A binder for this site on the PadR N-terminal domain-containing protein, a bacterial transcription regulator, must reconcile two kinds of chemistry. Aromatic and aliphatic side chains offer surfaces to cover, but they lie among arginines and beside a loop whose polar groups are costly to take out of water without a new partner.

Target sequence: MIFTYMCKTCGCSFRSRDFGNIERFIEPCILLLLSKSSSHGYGLMEDLEKHCGEKVDIGDLYRTLRRMEKDDWVKSDWEKNIAGPDRRTYTITADGKNFLMSAASSLIRTDKLIHRFLEGYQKIKIIH

Starting minibinder, 64 residues: MNLSEAELKRYVSTLEDETINNRSMADFYWYNPQEPYAAERYEAYKKAYLEYKALLEKAEAELQ

Folding the sequences together gives this model.
Amino acid sequence: MIFTYMCKTCGCSFRSRDFGNIERFIEPCILLLLSKSSSHGYGLMEDLEKHCGEKVDIGDLYRTLRRMEKDDWVKSDWEKNIAGPDRRTYTITADGKNFLMSAASSLIRTDKLIHRFLEGYQKIKIIH
Amino acid sequence: MNLSEAELKRYVSTLEDETINNRSMADFYWYNPQEPYAAERYEAYKKAYLEYKALLEKAEAELQ
């Protein structure tokens, strides 16, 4: 199976033959991190990179967080900070937890399908 | 130019988004001085934040 996509660093589409990454569901990942504790936006960026394996653009992250707040999945407020500007802190809501649970259920089903596919592929590789 | 109540509410919502996002970007560069052009970007985003905040306050006053 061959896919073509643009490489962010070089713009070269000829290099890619990979089936794309399936794992980076930014909104569910944000909710997962916030279910552990509230966080500032740039702290989320660092944790998403650590857990998702790719750097997320900070401007896009803030736009995503704003959209999620309008959907009532997160809430935010300005936290007072004596050492510098106030920080915007994000907290998961009850509706955000419900969405996270729904997303996890869907991912569990998808994981089972992927596992079945890979088992079948391994059998083909062994048969020769 | 007179906006309908619905149009004014949408304008206020847009100004809220821009105010919050520009402040968040300024805060990012304040806390990350190692980023390229951090001081210049901080000042630019801070300026945009203050401009949008002023527009937002004016627009909110018109809703009342």

All structures and outcomes here come from computation, and only experiments could confirm them.

The binder engages through its first helix. Its Met25 and Phe28 cover a hydrophobic patch around target Ile58, its Asp17 and Arg23 form salt bridges, and its Trp30 and Tyr31 meet the loop around target Pro85. Each round edits the best binder so far, called the incumbent.

Round 1 changes glutamate 16 to arginine and is predicted to be harmless. The glutamate only grazes target Arg66, and the arginine finds no lasting partner, suggesting a peripheral position. Binder Trp30 loses contact with target Gly84 at no apparent cost. The incumbent stays.

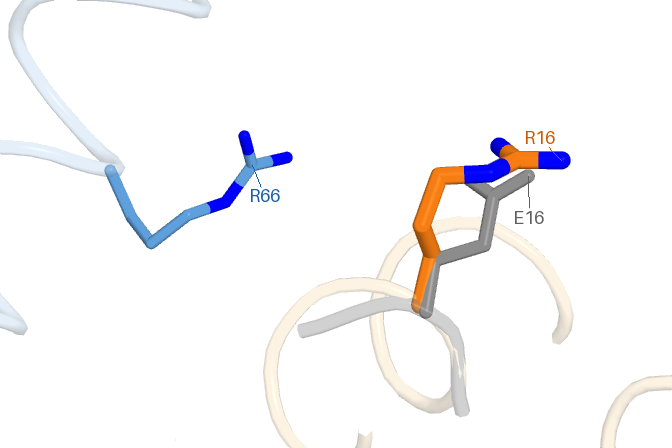
Glutamate 16 to arginine beside target Arg66, with the old side chain gray, the new one orange and the target blue. Only one of the repeated predictions is pictured each time, with dashes for its possible hydrogen bonds; a bond that most other predictions lack is treated as absent in the text.

In round 2, asparagine 32 to aspartate lowers predicted affinity. This binder loop residue lightly touches target Tyr42, and the variant cannot be placed reliably on the target. A charge may be unwelcome here, but so faint a contact explains little.

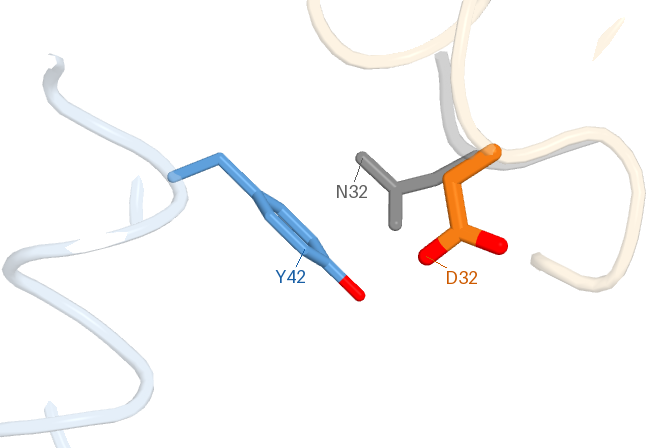
Asparagine 32 to aspartate near target Tyr42.

Round 3, aspartate 27 to serine, is predicted to be helpful. The aspartate rests against target Pro85, whereas serine hydrogen-bonds to the backbone of target Asp86, and binder Tyr31 gains contact with target Gly84. A small, neutral hydrogen-bond donor probably suits this acidic stretch of loop better than a carboxylate. The variant becomes the incumbent.

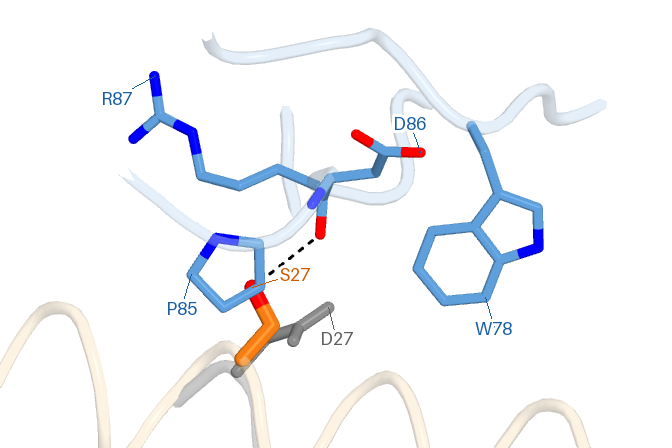
Aspartate 27 to serine among target Trp78, Pro85, Asp86 and Arg87.

Arginine 23 to tryptophan, in round 4, is predicted to be harmful. The arginine lies against target Trp78 and forms a salt bridge with target Asp86. Tryptophan keeps the first contact and reaches target Pro85, but the added packing apparently cannot replace the ion pair.

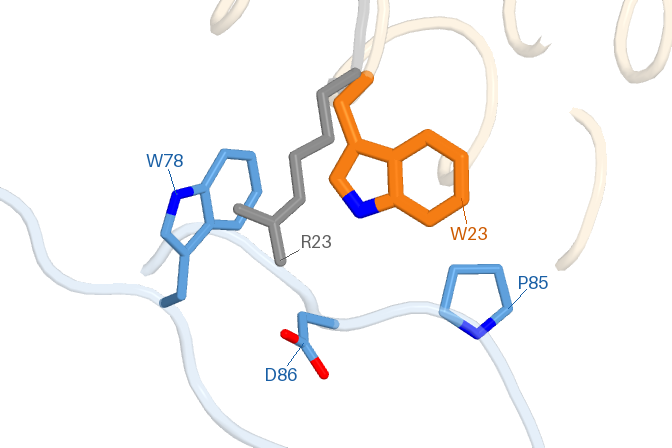
Arginine 23 to tryptophan with target Trp78, Pro85 and Asp86.

Round 5 combines glutamate 16 to leucine, asparagine 21 to histidine and tyrosine 31 to arginine, and predicted affinity is far lower. No dependable complex emerges. Of the replaced residues, only Tyr31 is well engaged, packing against target Gly84, Pro85 and Arg87 and hydrogen-bonding to target Asn81 and the Pro85 backbone. An arginine there could repel Arg87, though the edits are not separated.

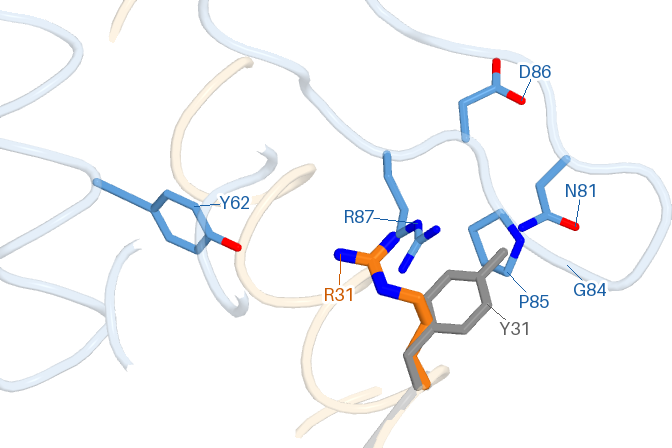
Tyrosine 31 to arginine, overlaid on the incumbent's pose, near target Asn81, Pro85 and Arg87.

Round 6 takes arginine 23 to glutamate, which is predicted to be damaging. Contact with target Trp78 survives, but a negative charge replaces the partner of target Asp86. Both replacements at this position keep the packing and lose the salt bridge, pointing to the value of the positive charge.

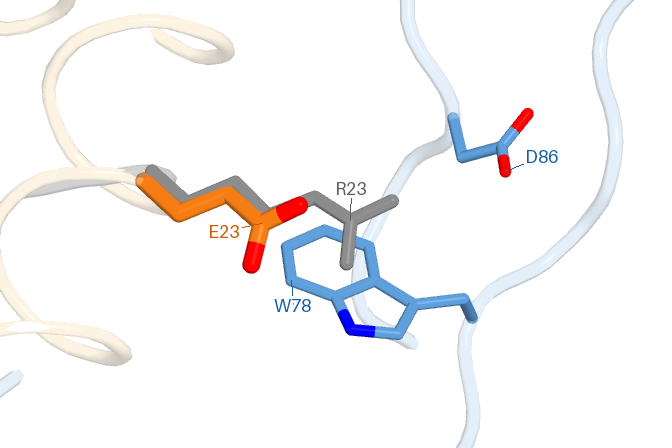
Arginine 23 to glutamate beside target Trp78 and Asp86.

With isoleucine 20 to glutamate, serine 24 to aspartate and serine 27 to aspartate, round 7 gives lower predicted affinity. The new Glu20 and Asp24 both pair with target Arg88, and Asp24 also with target Arg66. However, binder Asp17 loses its hold on Arg66, and the hydrogen bond from position 27 disappears. The crowded carboxylates may compete for partners while paying to shed water.

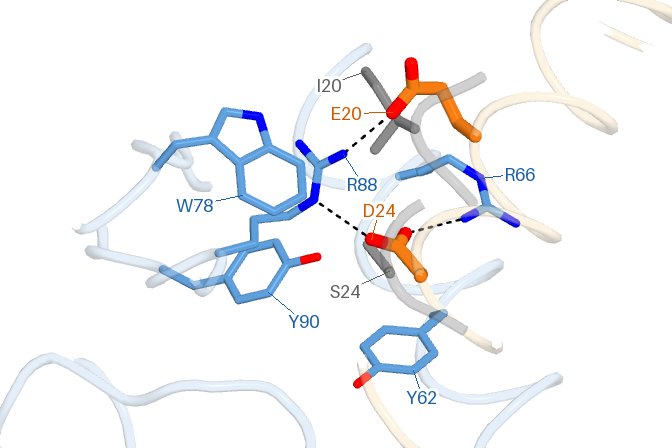
Serine 24 to aspartate and isoleucine 20 to glutamate near target Tyr62, Arg66 and Arg88.

Round 8 changes glutamate 18 to glutamine, tryptophan 30 to isoleucine and tyrosine 31 to glutamate, a set predicted to be very harmful. The model cannot settle on a bound arrangement. Binder Glu18 has no stable contact to lose, so suspicion falls on removing both rings from target Gly84 and Pro85.

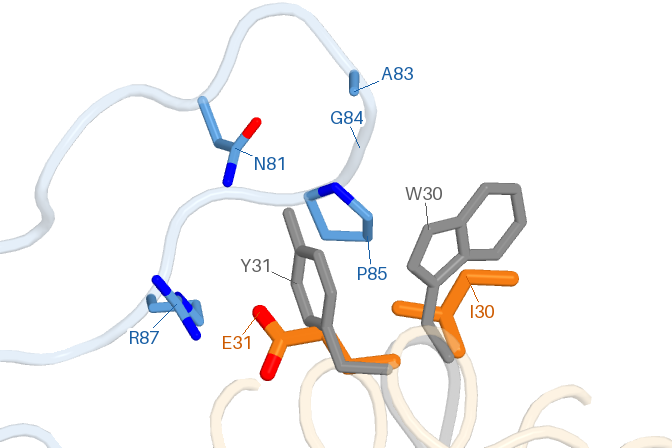
Tyrosine 31 to glutamate and tryptophan 30 to isoleucine, overlaid on the incumbent's pose, near target Gly84, Pro85 and Arg87.

Glutamine 34 to glutamate, in round 9, leaves predicted affinity essentially unchanged. Either side chain merely brushes target Tyr42 from the binder's loop, so the charge probably stays in water. The edit is not kept.

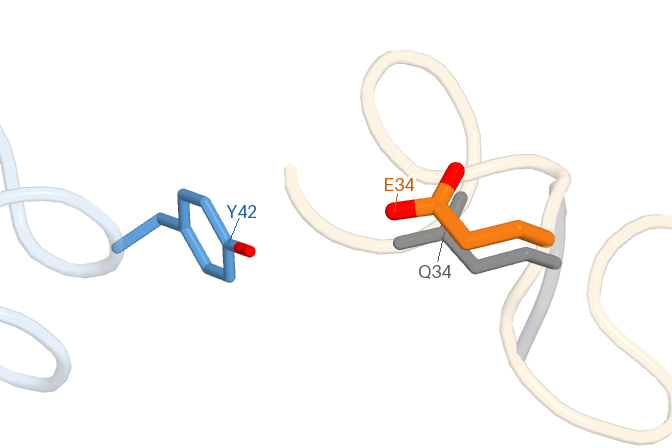
Glutamine 34 to glutamate near target Tyr42.

In round 10, phenylalanine 28 to tyrosine is predicted to be tolerated. The ring still covers target Tyr42 and Ile58 and also meets target Met45, while binder Asn32 gains a hydrogen bond to Tyr42. Preserving the aromatic packing seems to suffice, but the additions bring no clear gain, and the incumbent retains phenylalanine.

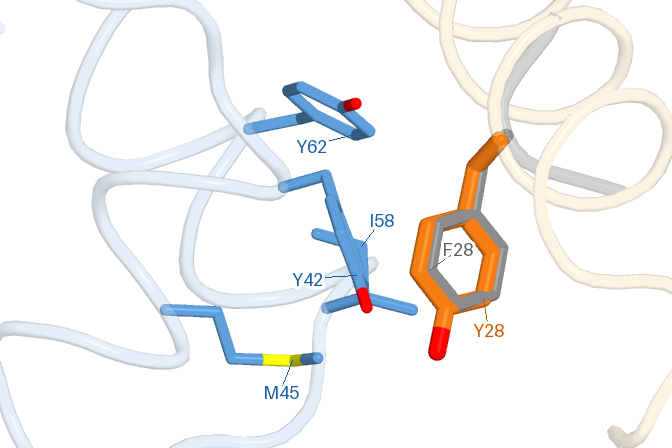
Phenylalanine 28 to tyrosine among target Tyr42, Met45, Ile58 and Tyr62.

Round 11, tryptophan 30 to lysine, sharply lowers predicted affinity. The indole lies against target Gly84 and Pro85, whereas the lysine variant has no trustworthy placement. Glycine and proline offer a surface that a broad ring can cover, and a flexible, charged chain is presumably a poor substitute.

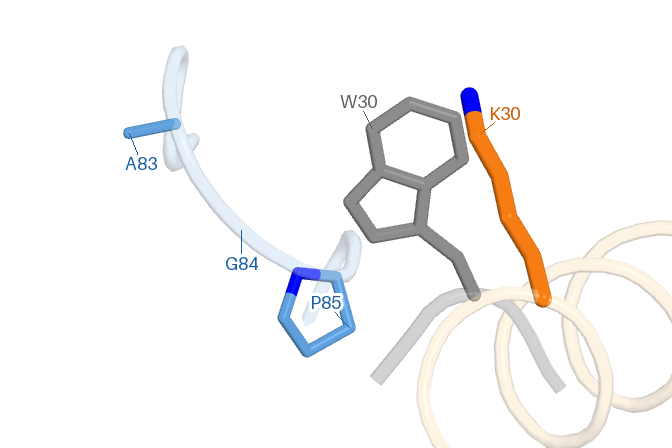
Tryptophan 30 to lysine beside target Ala83, Gly84 and Pro85.

Round 12 tries isoleucine 20 to glutamate alone, and it is predicted to be harmful. Isoleucine packs against target Arg66 and Arg88. Glutamate keeps the former contact and exchanges the latter for a salt bridge, while binder Tyr31 loses target Gly84. Arginine offers a hydrocarbon stem as well as a charge, and here nonpolar packing appears to be worth more.

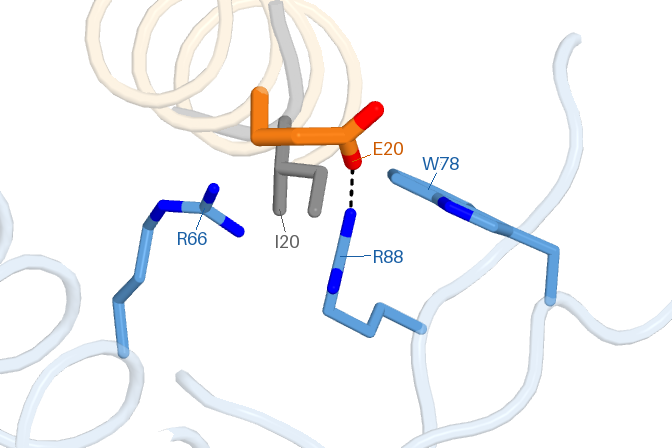
Isoleucine 20 to glutamate with target Arg66, Trp78 and Arg88.

Round 13 brings tyrosine 11 to arginine, asparagine 21 to phenylalanine and tyrosine 31 to aspartate, and predicted affinity is higher. Position 11 has no persistent target contact in either form. Where binder Asn21 only skims the surface, Phe21 settles against target Gly59, Tyr62 and Arg63. Binder Asp31 trades the tyrosine's loop contacts for a salt bridge with target Arg87. The new aromatic packing is a plausible source of the gain, though no edit is isolated. All three enter the incumbent.

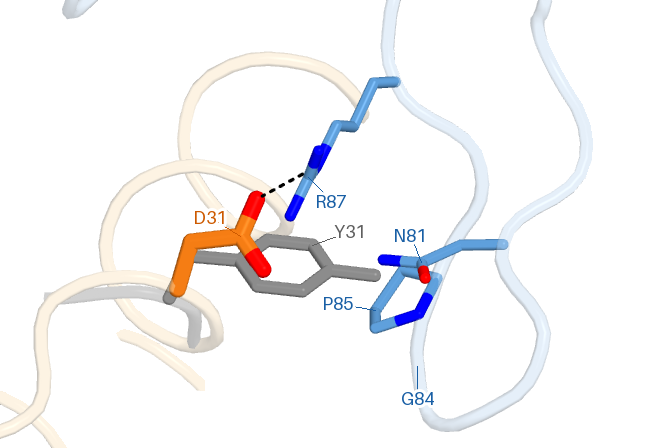
Tyrosine 31 to aspartate near target Asn81, Gly84, Pro85 and Arg87.

Tryptophan 30 to valine, in round 14, is predicted to be severely damaging. In this incumbent the indole spans target Ala83, Gly84 and Pro85, while valine reaches only Pro85. Taken with the lysine result, this suggests that the position needs breadth as well as hydrophobicity.

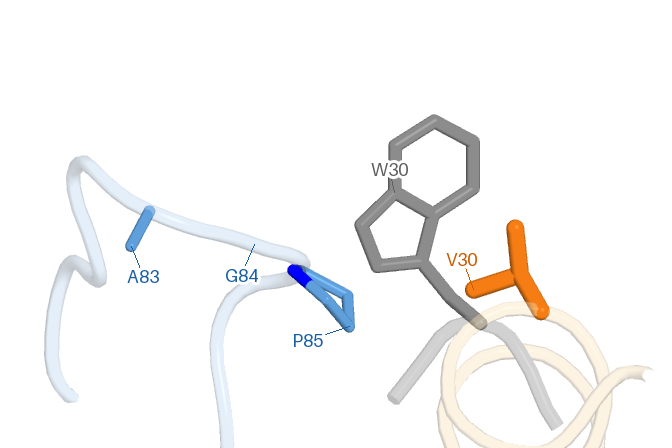
Tryptophan 30 to valine beside target Ala83, Gly84 and Pro85.

In round 15, isoleucine 20 to aspartate, serine 24 to glutamate and serine 27 to alanine give much lower predicted affinity. Binder Asp20 pairs with target Arg88, and binder Glu24 pairs with target Arg66, hydrogen-bonds to target Tyr90 and packs more widely than serine. Yet the isoleucine's packing and the Ser27 hydrogen bond are gone. Those losses and the cost of burying acids may outweigh the new contacts.

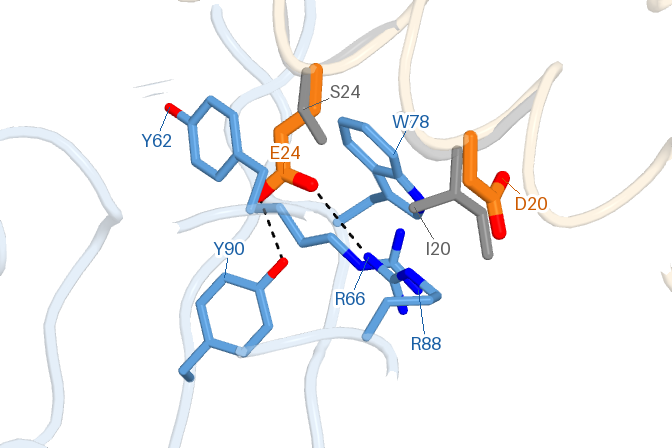
Serine 24 to glutamate and isoleucine 20 to aspartate among target Tyr62, Arg66, Arg88 and Tyr90.

Round 16 returns aspartate 31 to tyrosine and is predicted to be advantageous. The salt bridge gives way to packing against target Gly84, Pro85 and Arg87, with hydrogen bonds to target Asn81 and the Pro85 backbone. A ring with a polar tip seems to fit this loop better than a charge, implying that the gain in round 13 comes from its other edits. This variant becomes the incumbent.

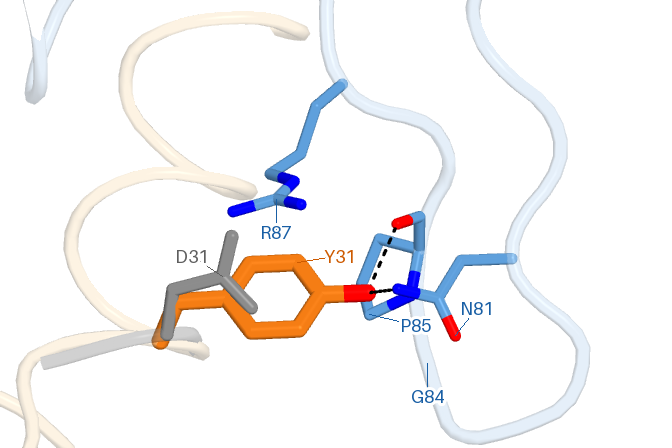
Aspartate 31 to tyrosine near target Asn81, Gly84, Pro85 and Arg87.

Round 17 combines phenylalanine 28 to glutamate, tyrosine 31 to glutamine and asparagine 32 to aspartate, and is predicted to be highly damaging. No convincing complex results. The edits remove one ring from target Tyr42, Met45 and Ile58 and another from the target loop, and repeat the unfavorable edit of round 2. Any of these could contribute.

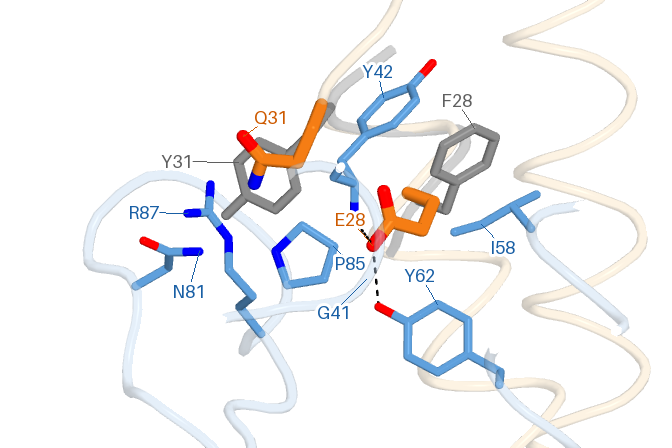
Phenylalanine 28 to glutamate and tyrosine 31 to glutamine near target Tyr42, Ile58, Asn81 and Pro85.

The best design is that of round 16, with far higher predicted affinity than the start. It carries tyrosine 11 to arginine, asparagine 21 to phenylalanine and aspartate 27 to serine, and its interface is modelled with confidence.

Final sequence: MNLSEAELKRRVSTLEDETIFNRSMASFYWYNPQEPYAAERYEAYKKAYLEYKALLEKAEAELQ

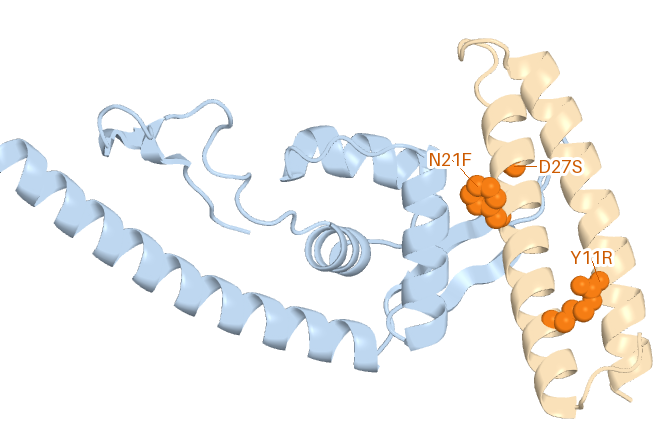
The final complex, with the target pale blue, the binder pale orange and side chains that differ from the start as orange spheres.

The predictions favor a helix that covers the target's Tyr42, Ile58 and Tyr62 region with binder Phe21, Met25 and an aromatic ring at position 28. Against the target's Pro85 loop, they favor the binder's broad Trp30, hydrogen-bonding Tyr31 and small, neutral Ser27. In the final model, binder Arg23 pairs with target Asp86, binder Asp17 with target Arg66 and Lys70, and binder Glu18 with target Arg63. Binder position 20 is better left hydrophobic despite the arginines it faces. The predictions discourage crowding acids into binder positions 20, 24 and 27, placing aspartate at 32, removing the positive charge at 23, or giving up the rings at 30 and 31.